Biochemist: How does a binder grip a helical surface where greasy side chains lie among amides and charges that water already satisfies? Our target is the outer membrane chaperone Skp from Flavobacteriaceae: MKKIILSILVLIVSFQLNAQSKTGTIDSEYILSQMPELTKVQEDLKAYNAKMEADLKVKVDAYQVKVKEYQDKVASFTEPLKKTKQEEIIALENDIAKFRQNGSKLIQIEQNRLLQPLYEKIGKALEEVAKAEKYTQVFTITTSGLAYIDPAYDITKTVMTKLGITIKEAPKK

The starting minibinder has 73 residues: SEKELRLKRAKNQLSNSIESIMILTDVFNEQMKGANAIAKEYVQRQFRINMKEDLQEYRDAAQEVIDAARAVQ

Folding the sequences together gives this model.
């Protein structure tokens, strides 16, 4: 009986020694900023935005032509035709307003779509480093509200090395 | 009339703002599917920024409908 109780106690103590947490931090936004793939994402997004601006210009130019034609000819319109032309102009105005609002959303959606694979790549490298170094939690420093961060537990540079990113120090001024 | 046209434009703006909120919500739900923790944090942050803007547009449009409707009376 004493030998069994001692064995149970040793087992209990052994389990408690293995239940420690190790918390780290990562600056995922800094890692993103240093990824070579980001240059192409920015170029693709710039091209997408330029296309949206060109499409908007086509709509605005067409609207302006209709407004000018109305202003030039309105004195000759009957009241029913005047009302019809006003409704056409209001529909064009609404189309432009909707395109601007939807266009802003489409640009943001495209940015998210283009960046999401980069964040997924960071997340995978983070999981590999965290498992290898036995971290139980890793917090992002840009969104976690941490008031103190121990640099010894910041894995940003280790994750960048795993991704093959060259680490540069800021130039001294 | 000018007052009736103002009300029609206000109603269109309100309808557009509601549609924008619905699109933003649908896109957010789609982008959250299968995303890892790092990707989710980015998507959530962008959604908060975009939704704040959309809610302001909705409030402004709703107020303009009220103001335009009163002007027709």
């Amino acid at each position: 009986m004493k030998k069994i109780i001692l064995s149970i106690l040793v087992l209990i103590v052994s389990f408690q020694l293995n239940a420690q947490s190790k918390t780290g931090t990562i600056d995922s936004e800094y890692i993103l900023s240093q990824m070579p793939e980001l240059t192409k994402v920015q170029e693709d997004l710039k091209a997408y935005n330029a296309k949206m601006e060109a499409d908007l210009k086509v709509k605005v130019d067409a609207y302006q032509v209709k407004v000018k034609e109305y202003q030039d000819k309105v004195a000759s319109f009957t009241e029913p035709l005047k009302k019809t032309k006003q409704e056409e102009i209001i529909a064009l105005e609404n189309d432009i307003a909707k395109f601007r609002q939807n266009g802003s959303k489409l640009i943001q959606i495209e940015q998210n779509r283009l960046l999401q694979p980069l964040y997924e790549k960071i997340g995978k490298a983070l999981e590999e480093v965290a498992k290898a170094e036995k971290y139980t939690q890793v917090f992002t420093i840009t969104t976690s509200g941490l008031a103190y961060i121990d640099p010894a537990y910041d894995i940003t540079k280790t994750v960048m090395t795993k991704l093959g990113i060259t680490i540069k120090e800021a130039p001294k001024k | 009339s000018e007052k009736e046209l103002r009300l029609k434009r206000a109603k269109n703006q309100l309808s557009n703002s509601i549609e924008s909120i619905m699109i933003l919500t649908d896109v957010f739900n789609e982008q959250m599917k299968g995303a890892n923790a790092i990707a989710k944090e980015y998507v959530q942050r962008q959604f908060r920024i975009n939704m704040k803007e959309d809610l302001q547009e909705y409030r402004d449009a709703a107020q303009e409908v009220i103001d335009a409707a009163r002007a027709v009376q």

Structural biologist: It has to repay the cost of displacing that water. Every structure and outcome here is a computed prediction, not a measurement.

Biochemist: Is Y42F, in the binder's second helix, a gain or a loss for binding?

Structural biologist: A predicted gain, so it becomes the parent, the best design so far, on which we build. The ring still lies against target N112, L115 and Y119 but loses its hydrogen bond to N112, suggesting that the hydroxyl is dispensable.

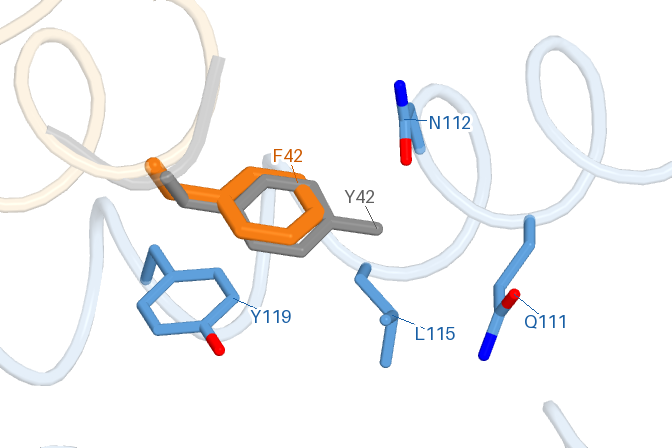
Y42F beside target N112, L115 and Y119, with the old side chain gray, the new one orange and target residues blue. In every panel, a dashed line is a polar contact in that particular model; only those that persist from model to model count as bonds in the text.

Biochemist: True or false: N16E, in the first helix, weakens binding.

Structural biologist: False; predicted binding is roughly equal, and the parent stays. Glutamate rests against target K98 as asparagine does, without forming a salt bridge.

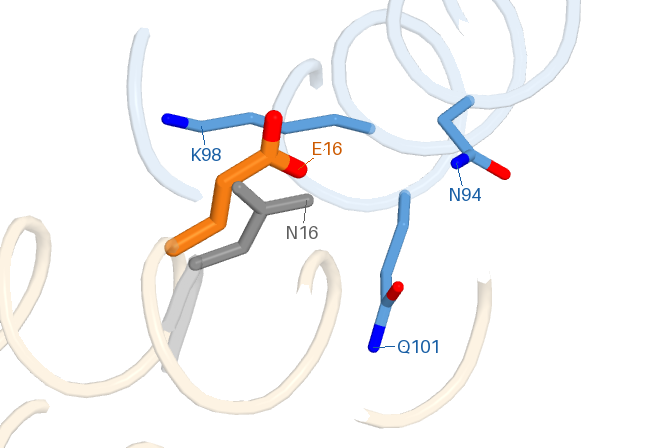
N16E with target N94, K98 and Q101.

Biochemist: Does E19R, a turn along, leave binding unchanged?

Structural biologist: Essentially yes, as modelled, so E19 stays. Its salt bridge to target K98 gives way to a glancing contact, so that pair may contribute little.

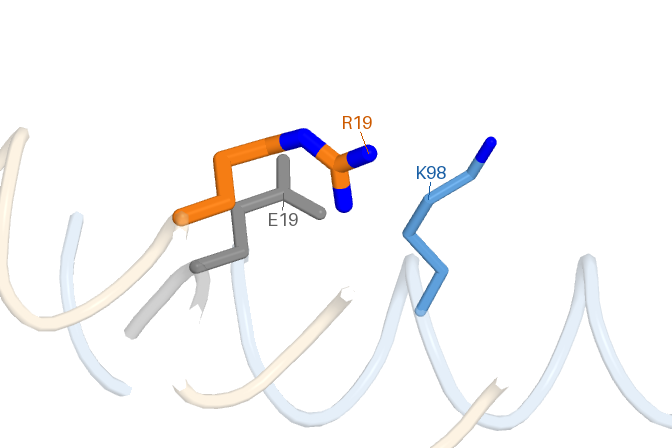
E19R near target K98.

Biochemist: Does N36H+E53N outperform the parent?

Structural biologist: No, they are predicted to perform alike, and neither mutation is kept. In the binder's loop, histidine trades a hydrogen bond to the target's E120 backbone for one to E127, while binder I38 loses some packing. On the second helix, N53 gives up only faint contacts.

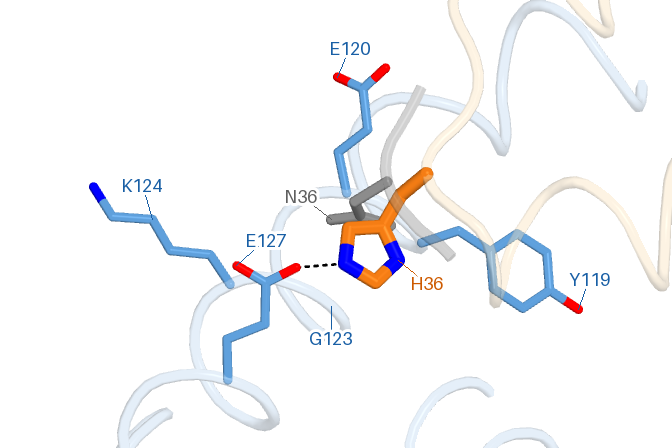
N36H with target E120, G123 and E127.

Biochemist: Suppose the second helix carries N50Q. Is the binder poorer?

Structural biologist: No, it is predicted to be better, and becomes the parent. The longer amide grazes target Q108, I109 and N112 instead of K105, Q108 and N112. Such light contacts don't explain the gain.

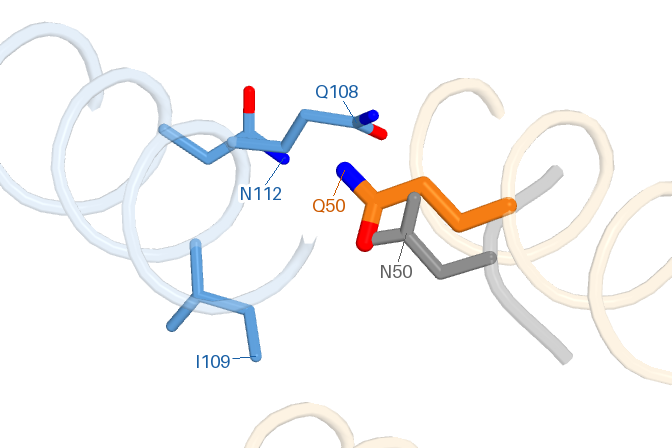
N50Q with target Q108, I109 and N112.

Biochemist: Is I38L+F42Y, both in the second helix, a gain or a loss?

Structural biologist: A wash, by prediction, so the parent stands. Leucine keeps target S28, Y119, I122 and G123 but loses L126. Tyrosine recovers its hydrogen bond to target N112, with no net benefit for the pair.

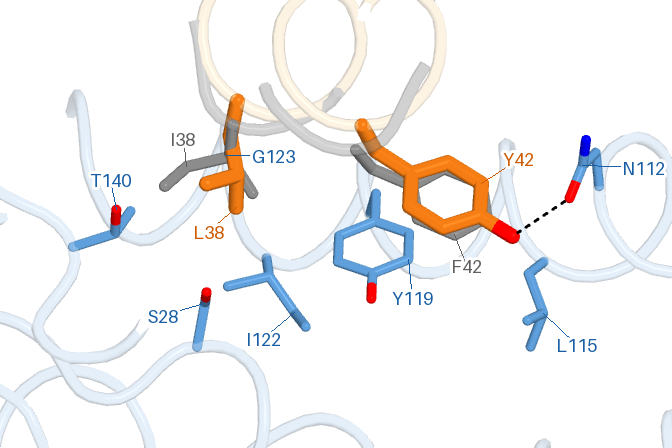
I38L+F42Y with target S28, N112, L115, Y119 and I122.

Biochemist: True or false: N16Y+D54A binds less tightly than the parent.

Structural biologist: False; it is expected to bind more tightly, and both mutations carry forward. Tyrosine keeps the contact with target K98, adds A97 and hydrogen-bonds to the N94 backbone. Alanine removes the second helix's salt bridge from position 54 to target K105. The ring's broader surface may help, but neither mutation appears alone, so credit can't be assigned.

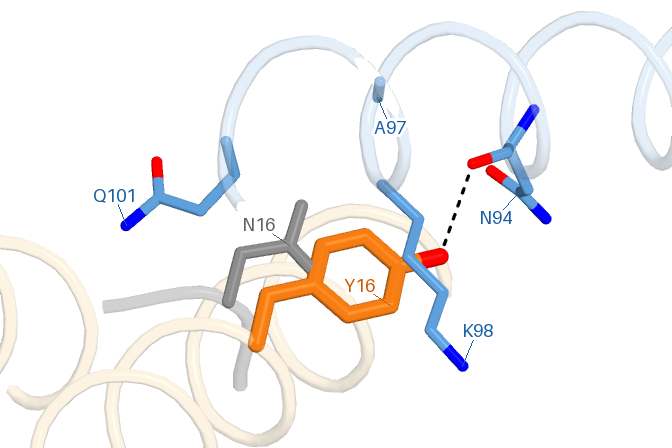
N16Y with target N94, A97 and K98.

Biochemist: Does I38L by itself leave binding unchanged?

Structural biologist: Yes, computed binding is about the same, and I38 stays. Leucine again loses target L126 while holding the other neighbours, so this patch seems to accept either branching pattern.

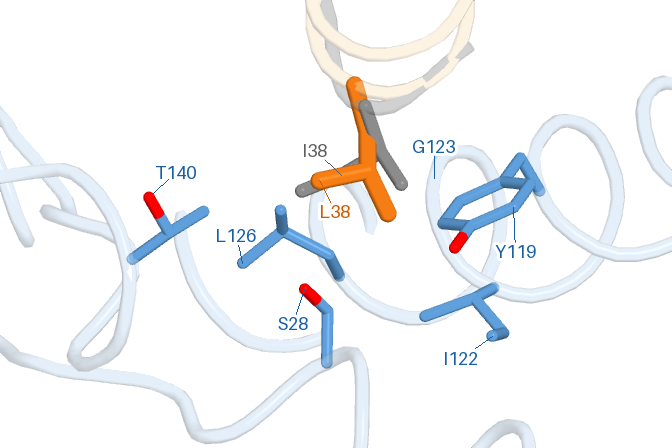
I38L with target S28, Y119, I122, G123 and L126.

Biochemist: Does V43L, in the second helix, outperform the parent?

Structural biologist: Yes, in the prediction, and it is kept. Valine hardly reaches target Q116, whereas leucine settles against it, plausibly because the extra carbon spans a gap. Hydrogen bonds also appear from binder S20 to target Q101 and from binder Q50 to target N112.

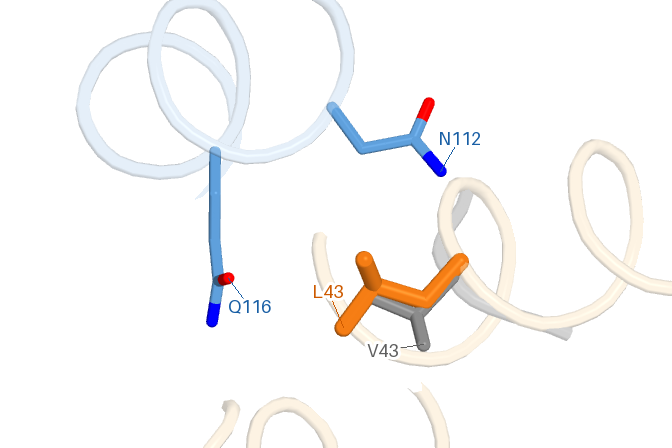
V43L with target N112 and Q116.

Biochemist: Suppose the first helix carries Y16R+E19D. Does binding suffer?

Structural biologist: Yes, predicted binding is poorer, so both are dropped. Arginine still touches target A97 and K98 and hydrogen-bonds to N94 and Q101, while aspartate keeps the K98 salt bridge. However, binder Q13, S20 and Q50 lose hydrogen bonds. A flexible arginine may seat the helix less well than a ring, though the shorter acid could also be responsible.

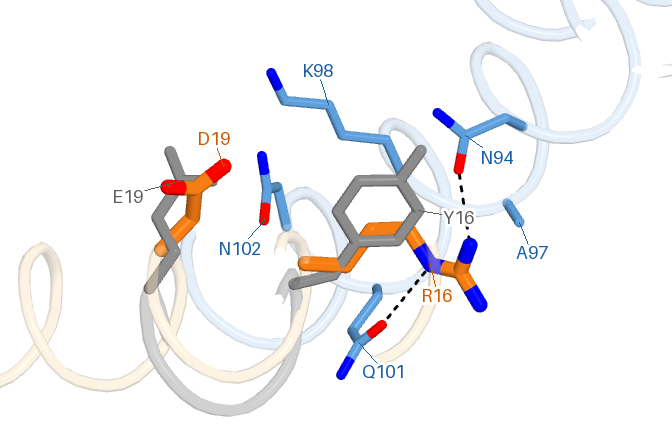
Y16R+E19D with target N94, A97, K98 and Q101.

Biochemist: Would you call V27A, in the first helix, a gain or a loss?

Structural biologist: A predicted gain, giving a new parent. Alanine still meets target I109, and binder Q31 gains a hydrogen bond to that residue's backbone. The smaller side chain may let the helices sit closer, and alanine also favors helix formation more than valine does.

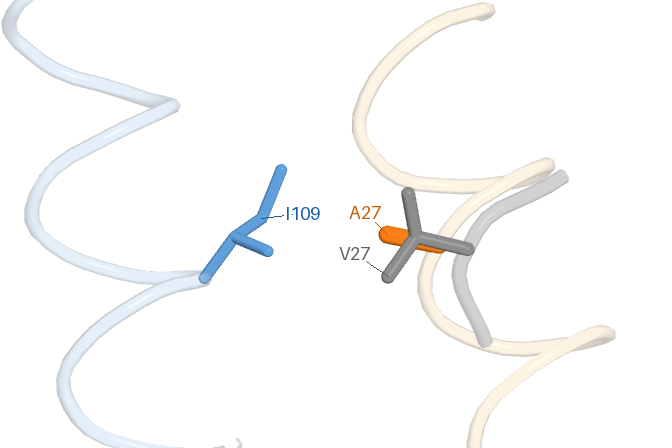
V27A beside target I109.

Biochemist: True or false: A35V+A39I loosens binding.

Structural biologist: True, as modelled, and the parent stays. In the loop, V35 makes no lasting contact, where alanine brushes target Q116 and E120. On the second helix, I39 adds target Q116 and Y119 to its E120 contact, yet binder N36 loses its hydrogen bond and I38 slips off target I122 and G123. Added bulk may pry this corner apart, though either mutation could be at fault.

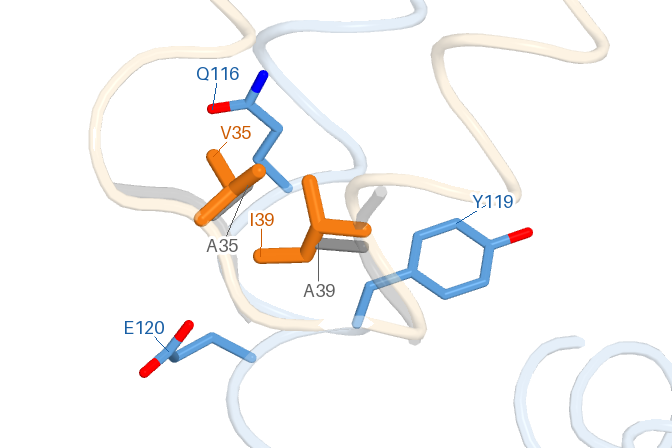
A35V+A39I with target Q116, Y119 and E120.

Biochemist: Does E41P, in the second helix, leave binding unchanged?

Structural biologist: No, predicted binding goes down, so E41 stays. Proline keeps the contact with target T143 and removes a like charge near target E29. But it lacks a backbone amide hydrogen and may distort the helix, which could explain why distant binder residues S20 and L24 lose contacts.

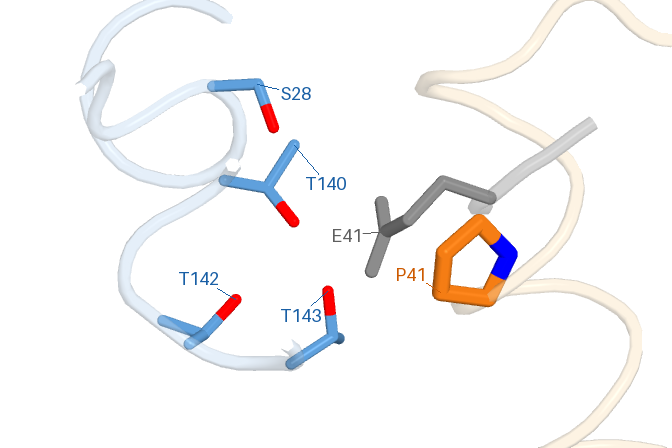
E41P with target S28, T140, T142 and T143.

Biochemist: Does I23Q, in the first helix, outperform the parent?

Structural biologist: No, their predicted binding is alike, and I23 stays. Isoleucine lies against target N102, whereas glutamine only skims N102, K105, L106 and I109. That packing appears to matter little.

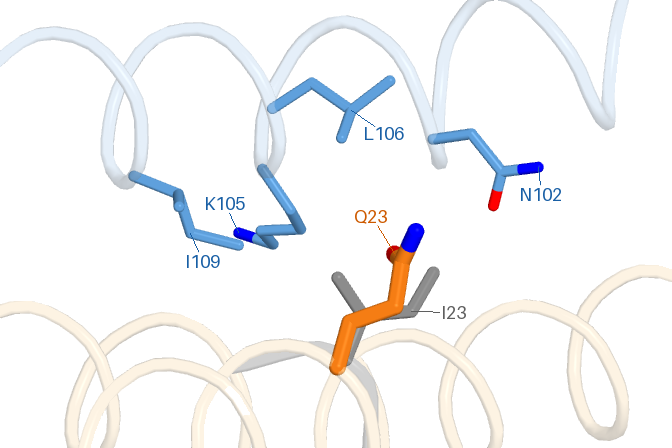
I23Q with target N102, K105, L106 and I109.

Biochemist: Suppose F42V is present. Is this a poorer binder?

Structural biologist: Yes, far poorer by prediction, so F42 stays. Valine retains target Y119 but no longer reaches N112 or L115, and binder S20 and L24 lose contacts too. Both aromatic residues span this patch, so the ring's reach is probably what counts.

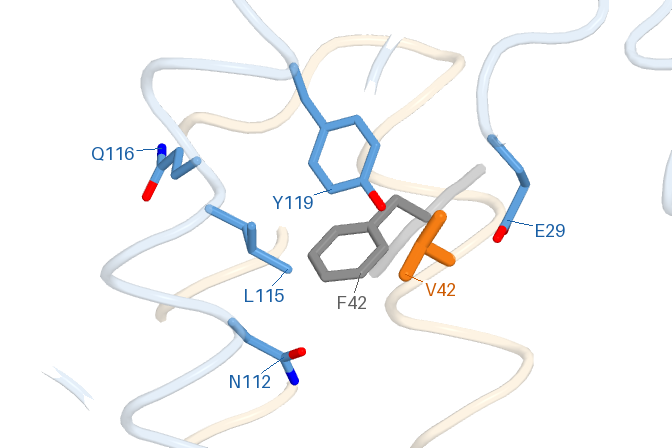
F42V with target N112, L115 and Y119.

Biochemist: Which design is best overall?

Structural biologist: N16Y+V27A+Y42F+V43L+N50Q+D54A, predicted to bind far better than the start, with a confidently modelled interface: SEKELRLKRAKNQLSYSIESIMILTDAFNEQMKGANAIAKEFLQRQFRIQMKEALQEYRDAAQEVIDAARAVQ

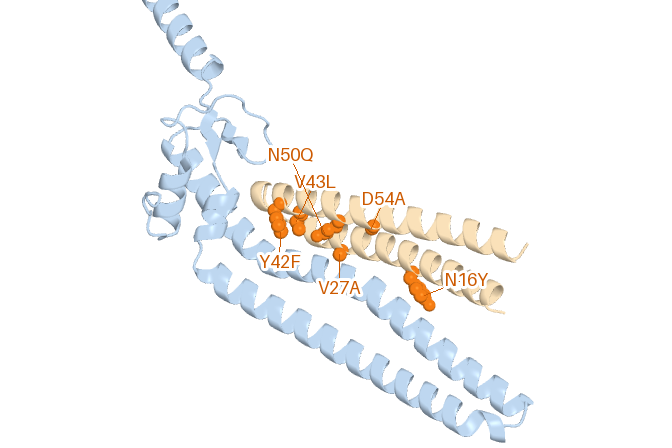
The final complex, with the target pale blue, the binder pale orange and side chains that differ from the start as orange spheres.

Biochemist: So what does this target want from a binder?

Structural biologist: The predictions favor an aromatic ring at binder position 42, preferably phenylalanine, against target N112, L115 and Y119. Around it they favor isoleucine or leucine at 38, leucine at 43 to reach target Q116, and a small alanine at 27 facing target I109. Along the more polar stretch, they favor glutamine at binder position 50, and tyrosine at 16 together with alanine at 54. Positions 19 and 23 tolerate the replacements seen here.

They argue against shrinking the binder's ring at 42 to valine, putting proline at 41, enlarging 35 and 39 together, or pairing arginine at 16 with aspartate at 19.